# Nanobody design review: a threonine-rich face of an Ignatzschineria transporter

A lone histidine stood among the threonines of the target site, a patch of strands edged by polar and charged loops on a transporter from Ignatzschineria. The binder was a 112-residue nanobody. All structures and binding outcomes described here were computed predictions, not measurements.

Target sequence, possibly a single domain: MQKVSARNQLVGKVSAIFEGSVNNEVIVTLDNGDELVTVITKQSCSTLDIAIGTKVMAIIKAPWVVLASPDCQWQFSARNQFEGTITSVMEGAVNSTIHFTTSKGLTLCAVVTNESVEGMGLEKGKDILGLVKASSIILATEKH

Starting nanobody: EVQLVESGGGLVQAGGSLRLSCVASGIDLSDDDLAWYRQPPGNERDWVATIIGDDTILADSVKGRFTVSRDNAKNTLYLQMNSLEPEDTATYYCWDQDSGIWGQGTLVTVSS

This is the structural model for those sequences.
Amino acid sequence: MQKVSARNQLVGKVSAIFEGSVNNEVIVTLDNGDELVTVITKQSCSTLDIAIGTKVMAIIKAPWVVLASPDCQWQFSARNQFEGTITSVMEGAVNSTIHFTTSKGLTLCAVVTNESVEGMGLEKGKDILGLVKASSIILATEKH
Amino acid sequence: EVQLVESGGGLVQAGGSLRLSCVASGIDLSDDDLAWYRQPPGNERDWVATIIGDDTILADSVKGRFTVSRDNAKNTLYLQMNSLEPEDTATYYCWDQDSGIWGQGTLVTVSS
């Protein structure tokens, strides 16, 4: 039985923490070796007992993964920019579900409109850039 | 107990073929995103191939030589390795991304 509704549930360990005044930047090395930058309030870090080495699950909703063409003329402020290749495109009535795989084997799921699929030529085998804001990532730790 | 167990590794001459299996127990692989990785002696673990449903993608270094597949009825992930090169020598691991579980590995040695 599924316990979390988000399509990206990425397991890893905290590899660095950079303390800010209100928020901490928490770097997660995912189990496959890819890195993820997150921004979590200091209170949440304390409540979850987040420290270097802590096992975490990073939760990212598929619609919050923005897809861009790698040759796009724009630079992006999103701290997470995953270069990958589209592995599958599953067309729905209005939206399509896109899976892409990074060079280190991480699979990420994005949900985009069917109009975007057509307009960007999204298809299996196409190189793509996945953008995820650090502040949009939820971190979870195991209960005791 | 939940585990993934790889098998099919061994010693093979360059140009040869091997088929690796990864059998799961205690967990159902049917809807999971699955991958093969390899760790050459003294090096880091490298990604080899991923399968999502029936869709597959391979690392550039093995494209055209390796094929990944699954048999959901047998709860098994496969890696068919053809035209093996000495550089393919490594311990091969299967990975279930959804559960975060790794197998124990199976050693493949390719001799010249």

Residues are numbered sequentially along each chain, without an antibody numbering scheme. In the starting model, the binder's CDR2 lay across target Thr85, Thr87, Ser88, His99, Thr101 and Thr107 and reached Lys124. Its framework residues Tyr37 and Trp47 met the target turn around Lys104, while CDR3 touched target Asp31, Asn32 and Thr107. Each variant was made from the working design, meaning the best design up to that point.

## CDR1 and the CDR2 contact patch

The first variant changed binder Asp28 to Ile, at a CDR1 position with no lasting target contact. Its predicted association with the target was strongly disfavored relative to the starting design. The nanobody could no longer be placed with confidence, and the contacts did not explain why.

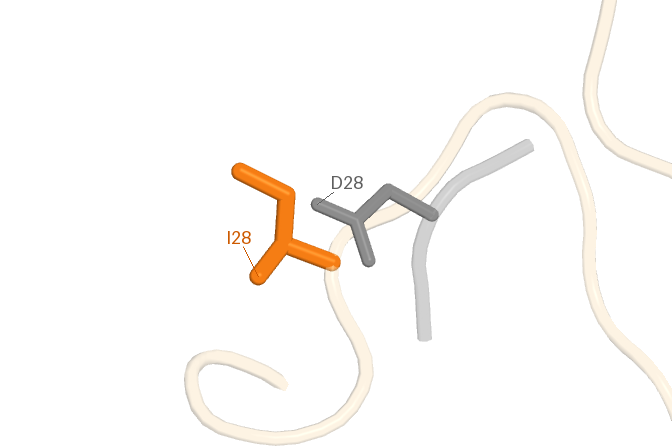
Asp28 to Ile, with the old side chain in gray and the new one in orange; target residues, blue in other close-ups, are too distant to be drawn. In every panel, a dashed line is a polar contact in that particular model; the text follows the consensus of the predictions, so the two can differ.

The next variant paired Ile52 to Leu with Asp55 to Pro in CDR2. Ile52 had rested against target Thr87, His99 and Thr107, while Asp55 had touched Thr87 and Ser88 and formed a salt bridge with Lys124. This variant was predicted to bind far worse, and no reliable pose emerged. Proline removes the charge and restricts the backbone, and leucine branches at a different carbon from isoleucine, so either mutation could have spoiled the fit.

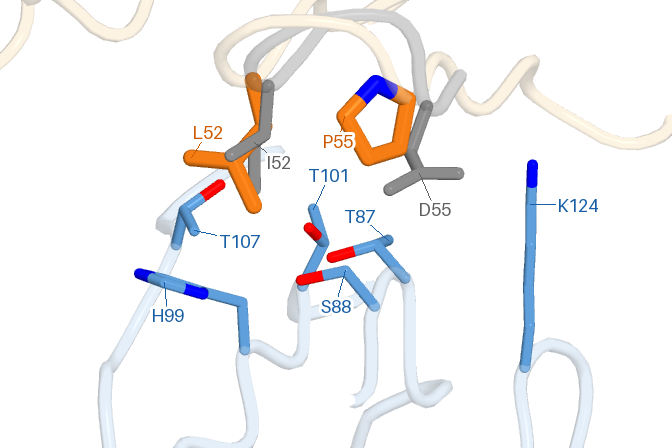
Ile52 to Leu and Asp55 to Pro, with target Thr87, Ser88, His99, Thr101, Thr107 and Lys124.

Binder Asp55, the partner of target Lys124, was then changed to Asn on its own. After this mutation, the computed affinity was lower. Asn55 still touched target Ser88 but lost both the Thr87 contact and the salt bridge. Because asparagine is close to aspartate in size and shape, the missing negative charge was the likely cause.

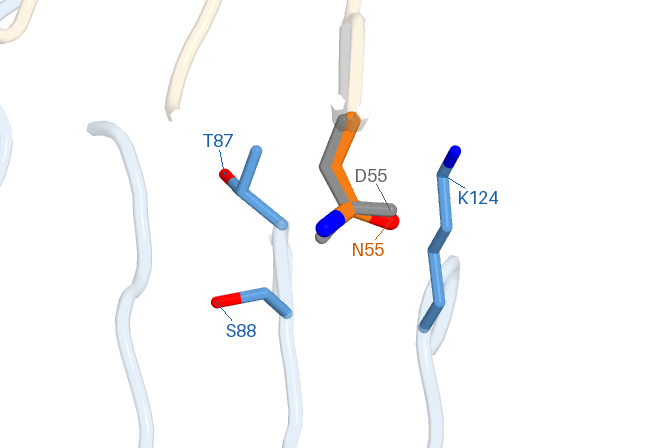
Asp55 to Asn, with target Thr87, Ser88 and Lys124.

Thr50 to Ile in CDR2 came together with Gly100 to Ala in CDR3. Thr50 had only grazed target Thr101, Gly105 and Thr107, and Gly100 had been just within reach of target Asp31. The modelled effect on binding was highly unfavorable, with no trustworthy placement of the binder. Added bulk at either position may have crowded the interface, but the two effects could not be separated.

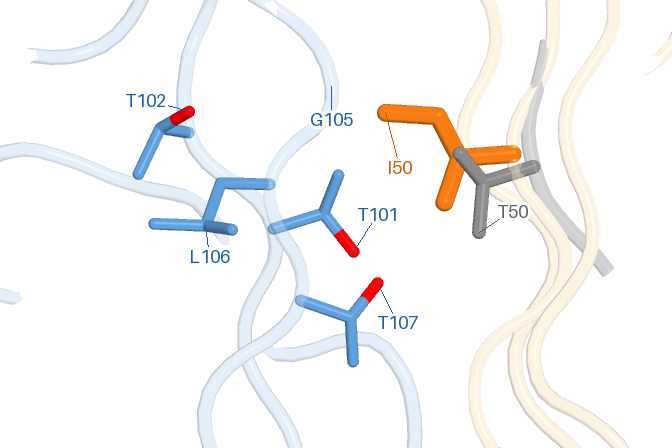
Thr50 to Ile, overlaid on the working design's pose, with target Thr101, Thr102, Gly105, Leu106 and Thr107.

Asp55 to Ser again replaced the binder carboxylate that lay beside target Thr87, Ser88 and Lys124. The expected affinity trailed that of the working design. Ser55 touched Thr87 and made a hydrogen bond to its backbone, but the salt bridge was gone. Together with the asparagine result, this suggested that a neutral polar group could not stand in for a charge facing the lysine.

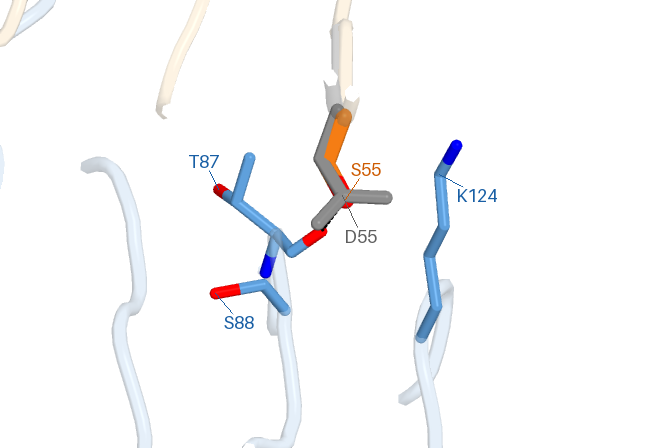
Asp55 to Ser, with target Thr87, Ser88 and Lys124.

## CDR3 and CDR2 along the target strands

In CDR3, binder Gln97 was changed to Arg. The glutamine had lain against target Thr107 and hydrogen-bonded to its backbone. For the binder carrying Arg97, predicted association was heavily disfavored relative to the working design. No dependable pose was found. The longer, charged side chain probably could not reproduce the way the amide met the target strand.

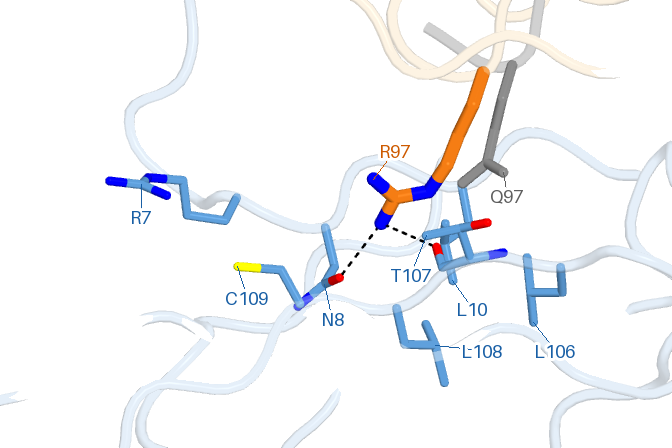
Gln97 to Arg, with target Arg7, Asn8, Leu10 and Leu106 through Cys109.

Ile52 to Leu then returned, this time with Ile57 to Thr. Binder Ile52 had covered target Thr87, His99 and Thr107, and Ile57 had covered Thr85, Thr87 and Thr101. The variant was expected to bind much more weakly, and its position on the target was uncertain. Threonines carry methyl groups, so a row of them can offer a partly nonpolar surface, which the isoleucines may have fitted well. Leu52 appeared in both poorly performing CDR2 pairs but was never tested alone, so its share of the loss remained unknown.

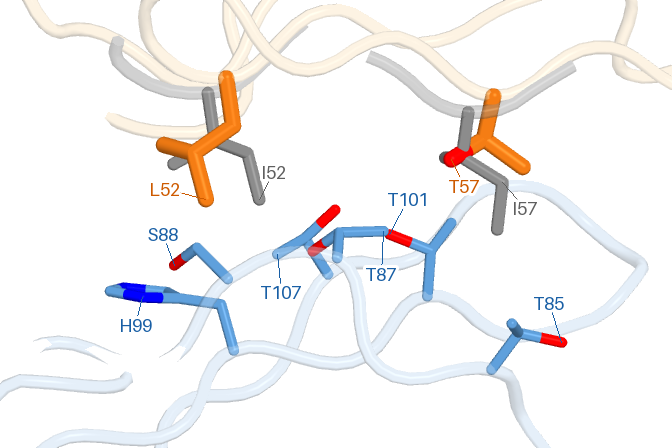
Ile52 to Leu and Ile57 to Thr, with target Thr85, Thr87, Ser88, His99, Thr101 and Thr107.

Gln97 to Glu exchanged the binder amide at the backbone of target Thr107 for a carboxylate of nearly the same shape. Afterward, the modelled affinity was far lower, and the complex had no well-defined arrangement. Charged glutamate cannot donate a hydrogen bond from its side chain and is costly to shield from water. With both arginine and glutamate disfavored, the position appeared to need a neutral amide.

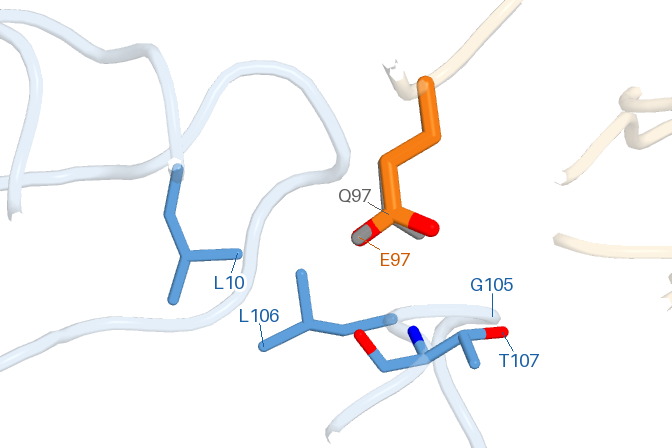
Gln97 to Glu, overlaid on the working design's pose, with target Leu10, Gly105, Leu106 and Thr107.

## CDR3 and the target's Asp31 loop

Binder Asp98, which had no persistent contact with the target, was changed to Asn. The predicted effect on binding was favorable, and Asn98 entered the working design. The new residue made no persistent contact either, so the interface offered no direct explanation. An influence on the charge or shape of CDR3 was possible.

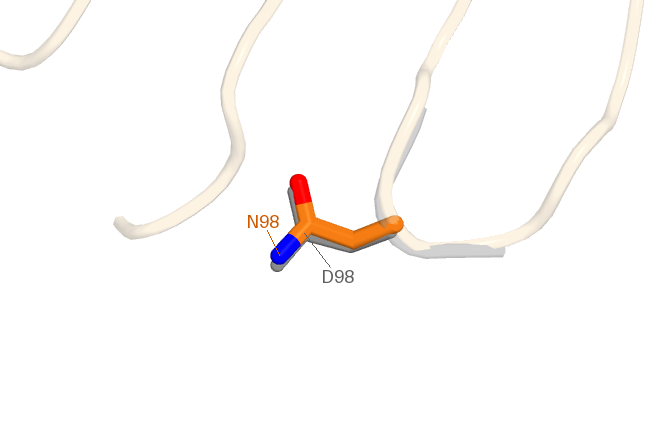
Asp98 to Asn, with no target residue near enough to be drawn.

Trp95 to Phe altered the binder ring that leaned on target Asp31 and Asn32. The computed affinity fell far short of that of the working design. Phe95 kept the Asp31 contact but not the one with Asn32, and binder Tyr37 no longer packed against target Lys104. The larger indole may have both spanned the target loop and supported the neighboring framework contact.

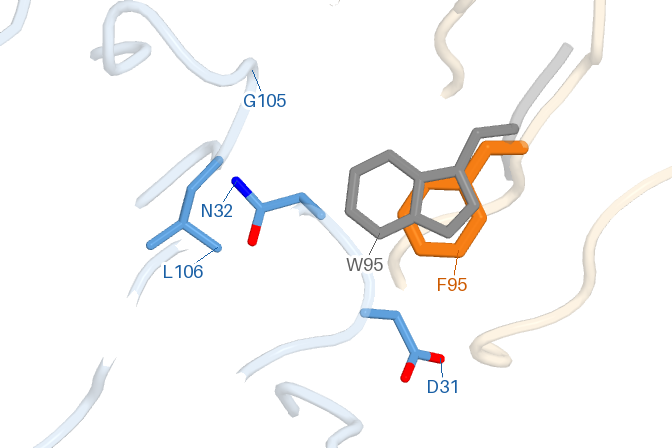
Trp95 to Phe, with target Asp31, Asn32, Gly105 and Leu106.

Binder Gly100, which had only brushed target Asp31, was next changed to Ser. In the prediction, association was favored over the working design, and Ser100 was carried forward with Asn98. The serine lay against target Val11 and formed a hydrogen bond with Asp31. Its small hydroxyl side chain probably gave that carboxylate a partner without crowding it. The alanine tried earlier had no hydroxyl, though its pairing with Thr50 to Ile prevented a clean comparison.

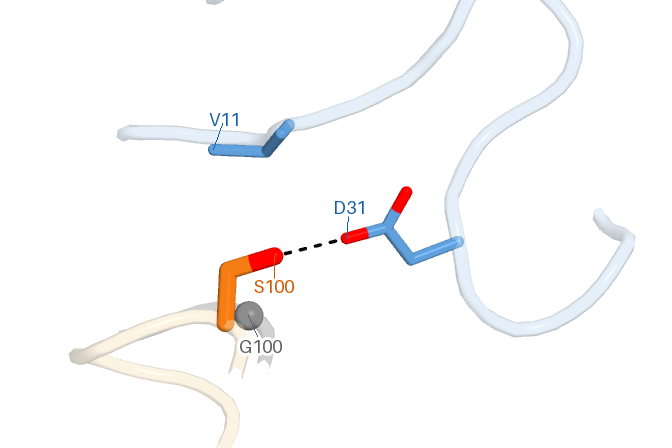
Gly100 to Ser, with target Val11 and Asp31.

## The threonine face and CDR1

Ile57 to Arg replaced the CDR2 side chain that spanned target Thr85, Thr87 and Thr101. The variant was predicted to bind worse than the working design. Arg57 retained contact with Thr85 alone. A long, flexible, charged residue seemed less able than compact isoleucine to cover the threonine cluster.

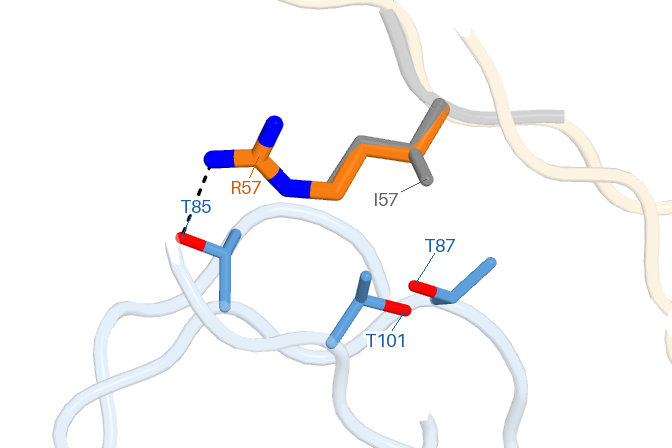
Ile57 to Arg, with target Thr85, Thr87 and Thr101.

In CDR1, binder Leu29, which did not consistently touch the target, was changed to Ile. After this mutation, the expected affinity was about the same, and the working design kept leucine. Ile29 also stayed out of regular contact, as would suit a conservative exchange away from the interface.

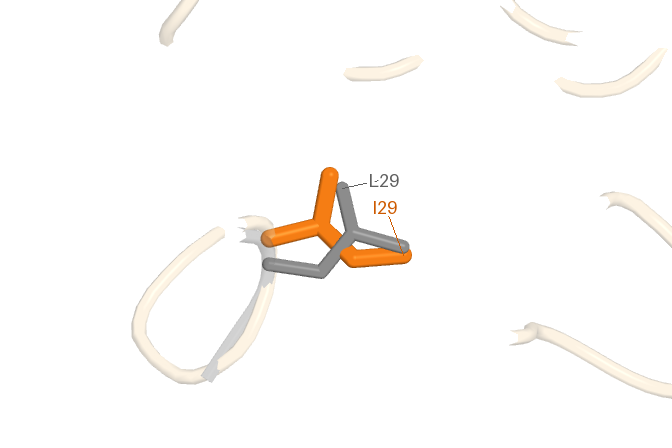
Leu29 to Ile, with no target residue near enough to be drawn.

Ser30 to Glu and Asp33 to Ile were made together in CDR1. Ser30 had made no stable contact, and Asp33 had only skimmed target His99 and Thr107. The computed effect on binding was favorable, and both mutations were kept. Glu30 remained without a stable contact, whereas Ile33 settled against Thr107. Elsewhere, binder Ile52 lost its contact with Thr107, and binder Asp55 gained packing against target Lys124. Replacing a charge with a nonpolar group beside Thr107 was a plausible reason for the gain, but neither mutation was made alone.

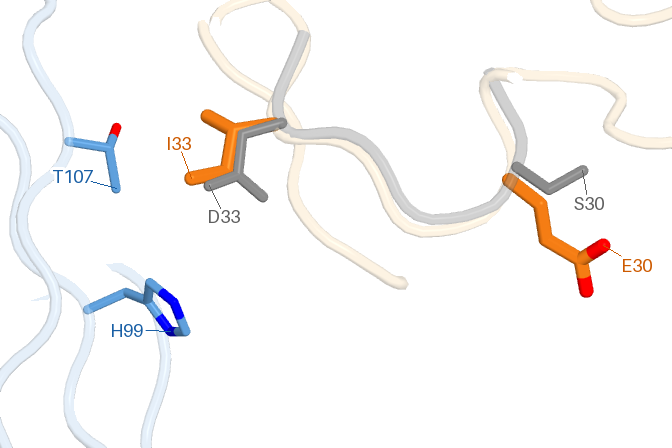
Asp33 to Ile and Ser30 to Glu, with target His99 and Thr107.

Binder Ile33, now resting on target Thr107, was then changed to Glu. The predicted affinity lagged far behind that of the working design. Glu33 still touched Thr107 and added a hydrogen bond to target His99, but binder Tyr37 lost a hydrogen bond it had acquired to the backbone of target Gly105. The new bond probably did not repay the cost of partly burying a carboxylate. This agreed with the earlier gain when aspartate left the same position.

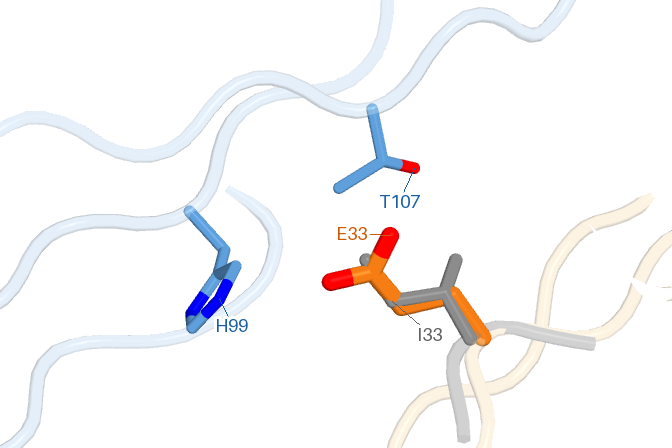
Ile33 to Glu, with target His99 and Thr107.

## The interface as a whole

The best design overall carried Ser30 to Glu, Asp33 to Ile, Asp98 to Asn and Gly100 to Ser. It was predicted to bind far better than the starting nanobody, and its interface was modelled with confidence.

Final nanobody: EVQLVESGGGLVQAGGSLRLSCVASGIDLEDDILAWYRQPPGNERDWVATIIGDDTILADSVKGRFTVSRDNAKNTLYLQMNSLEPEDTATYYCWDQNSSIWGQGTLVTVSS

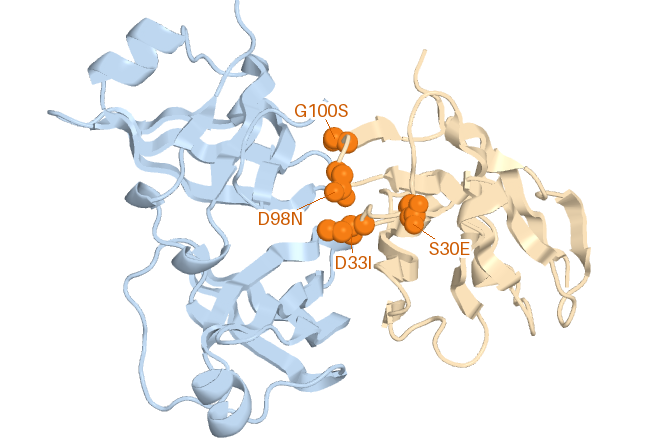
The final complex, with the target in pale blue, the binder in pale orange and the side chains that differ from the start as orange spheres.

Over the target's threonines and His99, the predictions favored compact, nonpolar side chains: isoleucine at binder positions 33, 52 and 57, although the evidence for position 52 came only from paired mutations. Around that patch, they favored a binder with closely matched polar groups: a negative charge at 55 for target Lys124, a neutral amide at 97 for the Thr107 backbone, and a small hydroxyl side chain at 100 for Asp31. They also preferred the large ring of binder Trp95 beside target Asn32. Framework Tyr37 and Trp47 held the target's Lys104 turn but were never varied.

The predictions argued against charged residues on the threonine face, whether glutamate at binder position 33, arginine at 57 or either at 97. They also discouraged neutralizing Asp55, shrinking Trp95 and combining Ile50 with Ala100. Away from direct contact, they favored keeping binder Asp28 and adopting Asn98, for reasons the contacts did not reveal.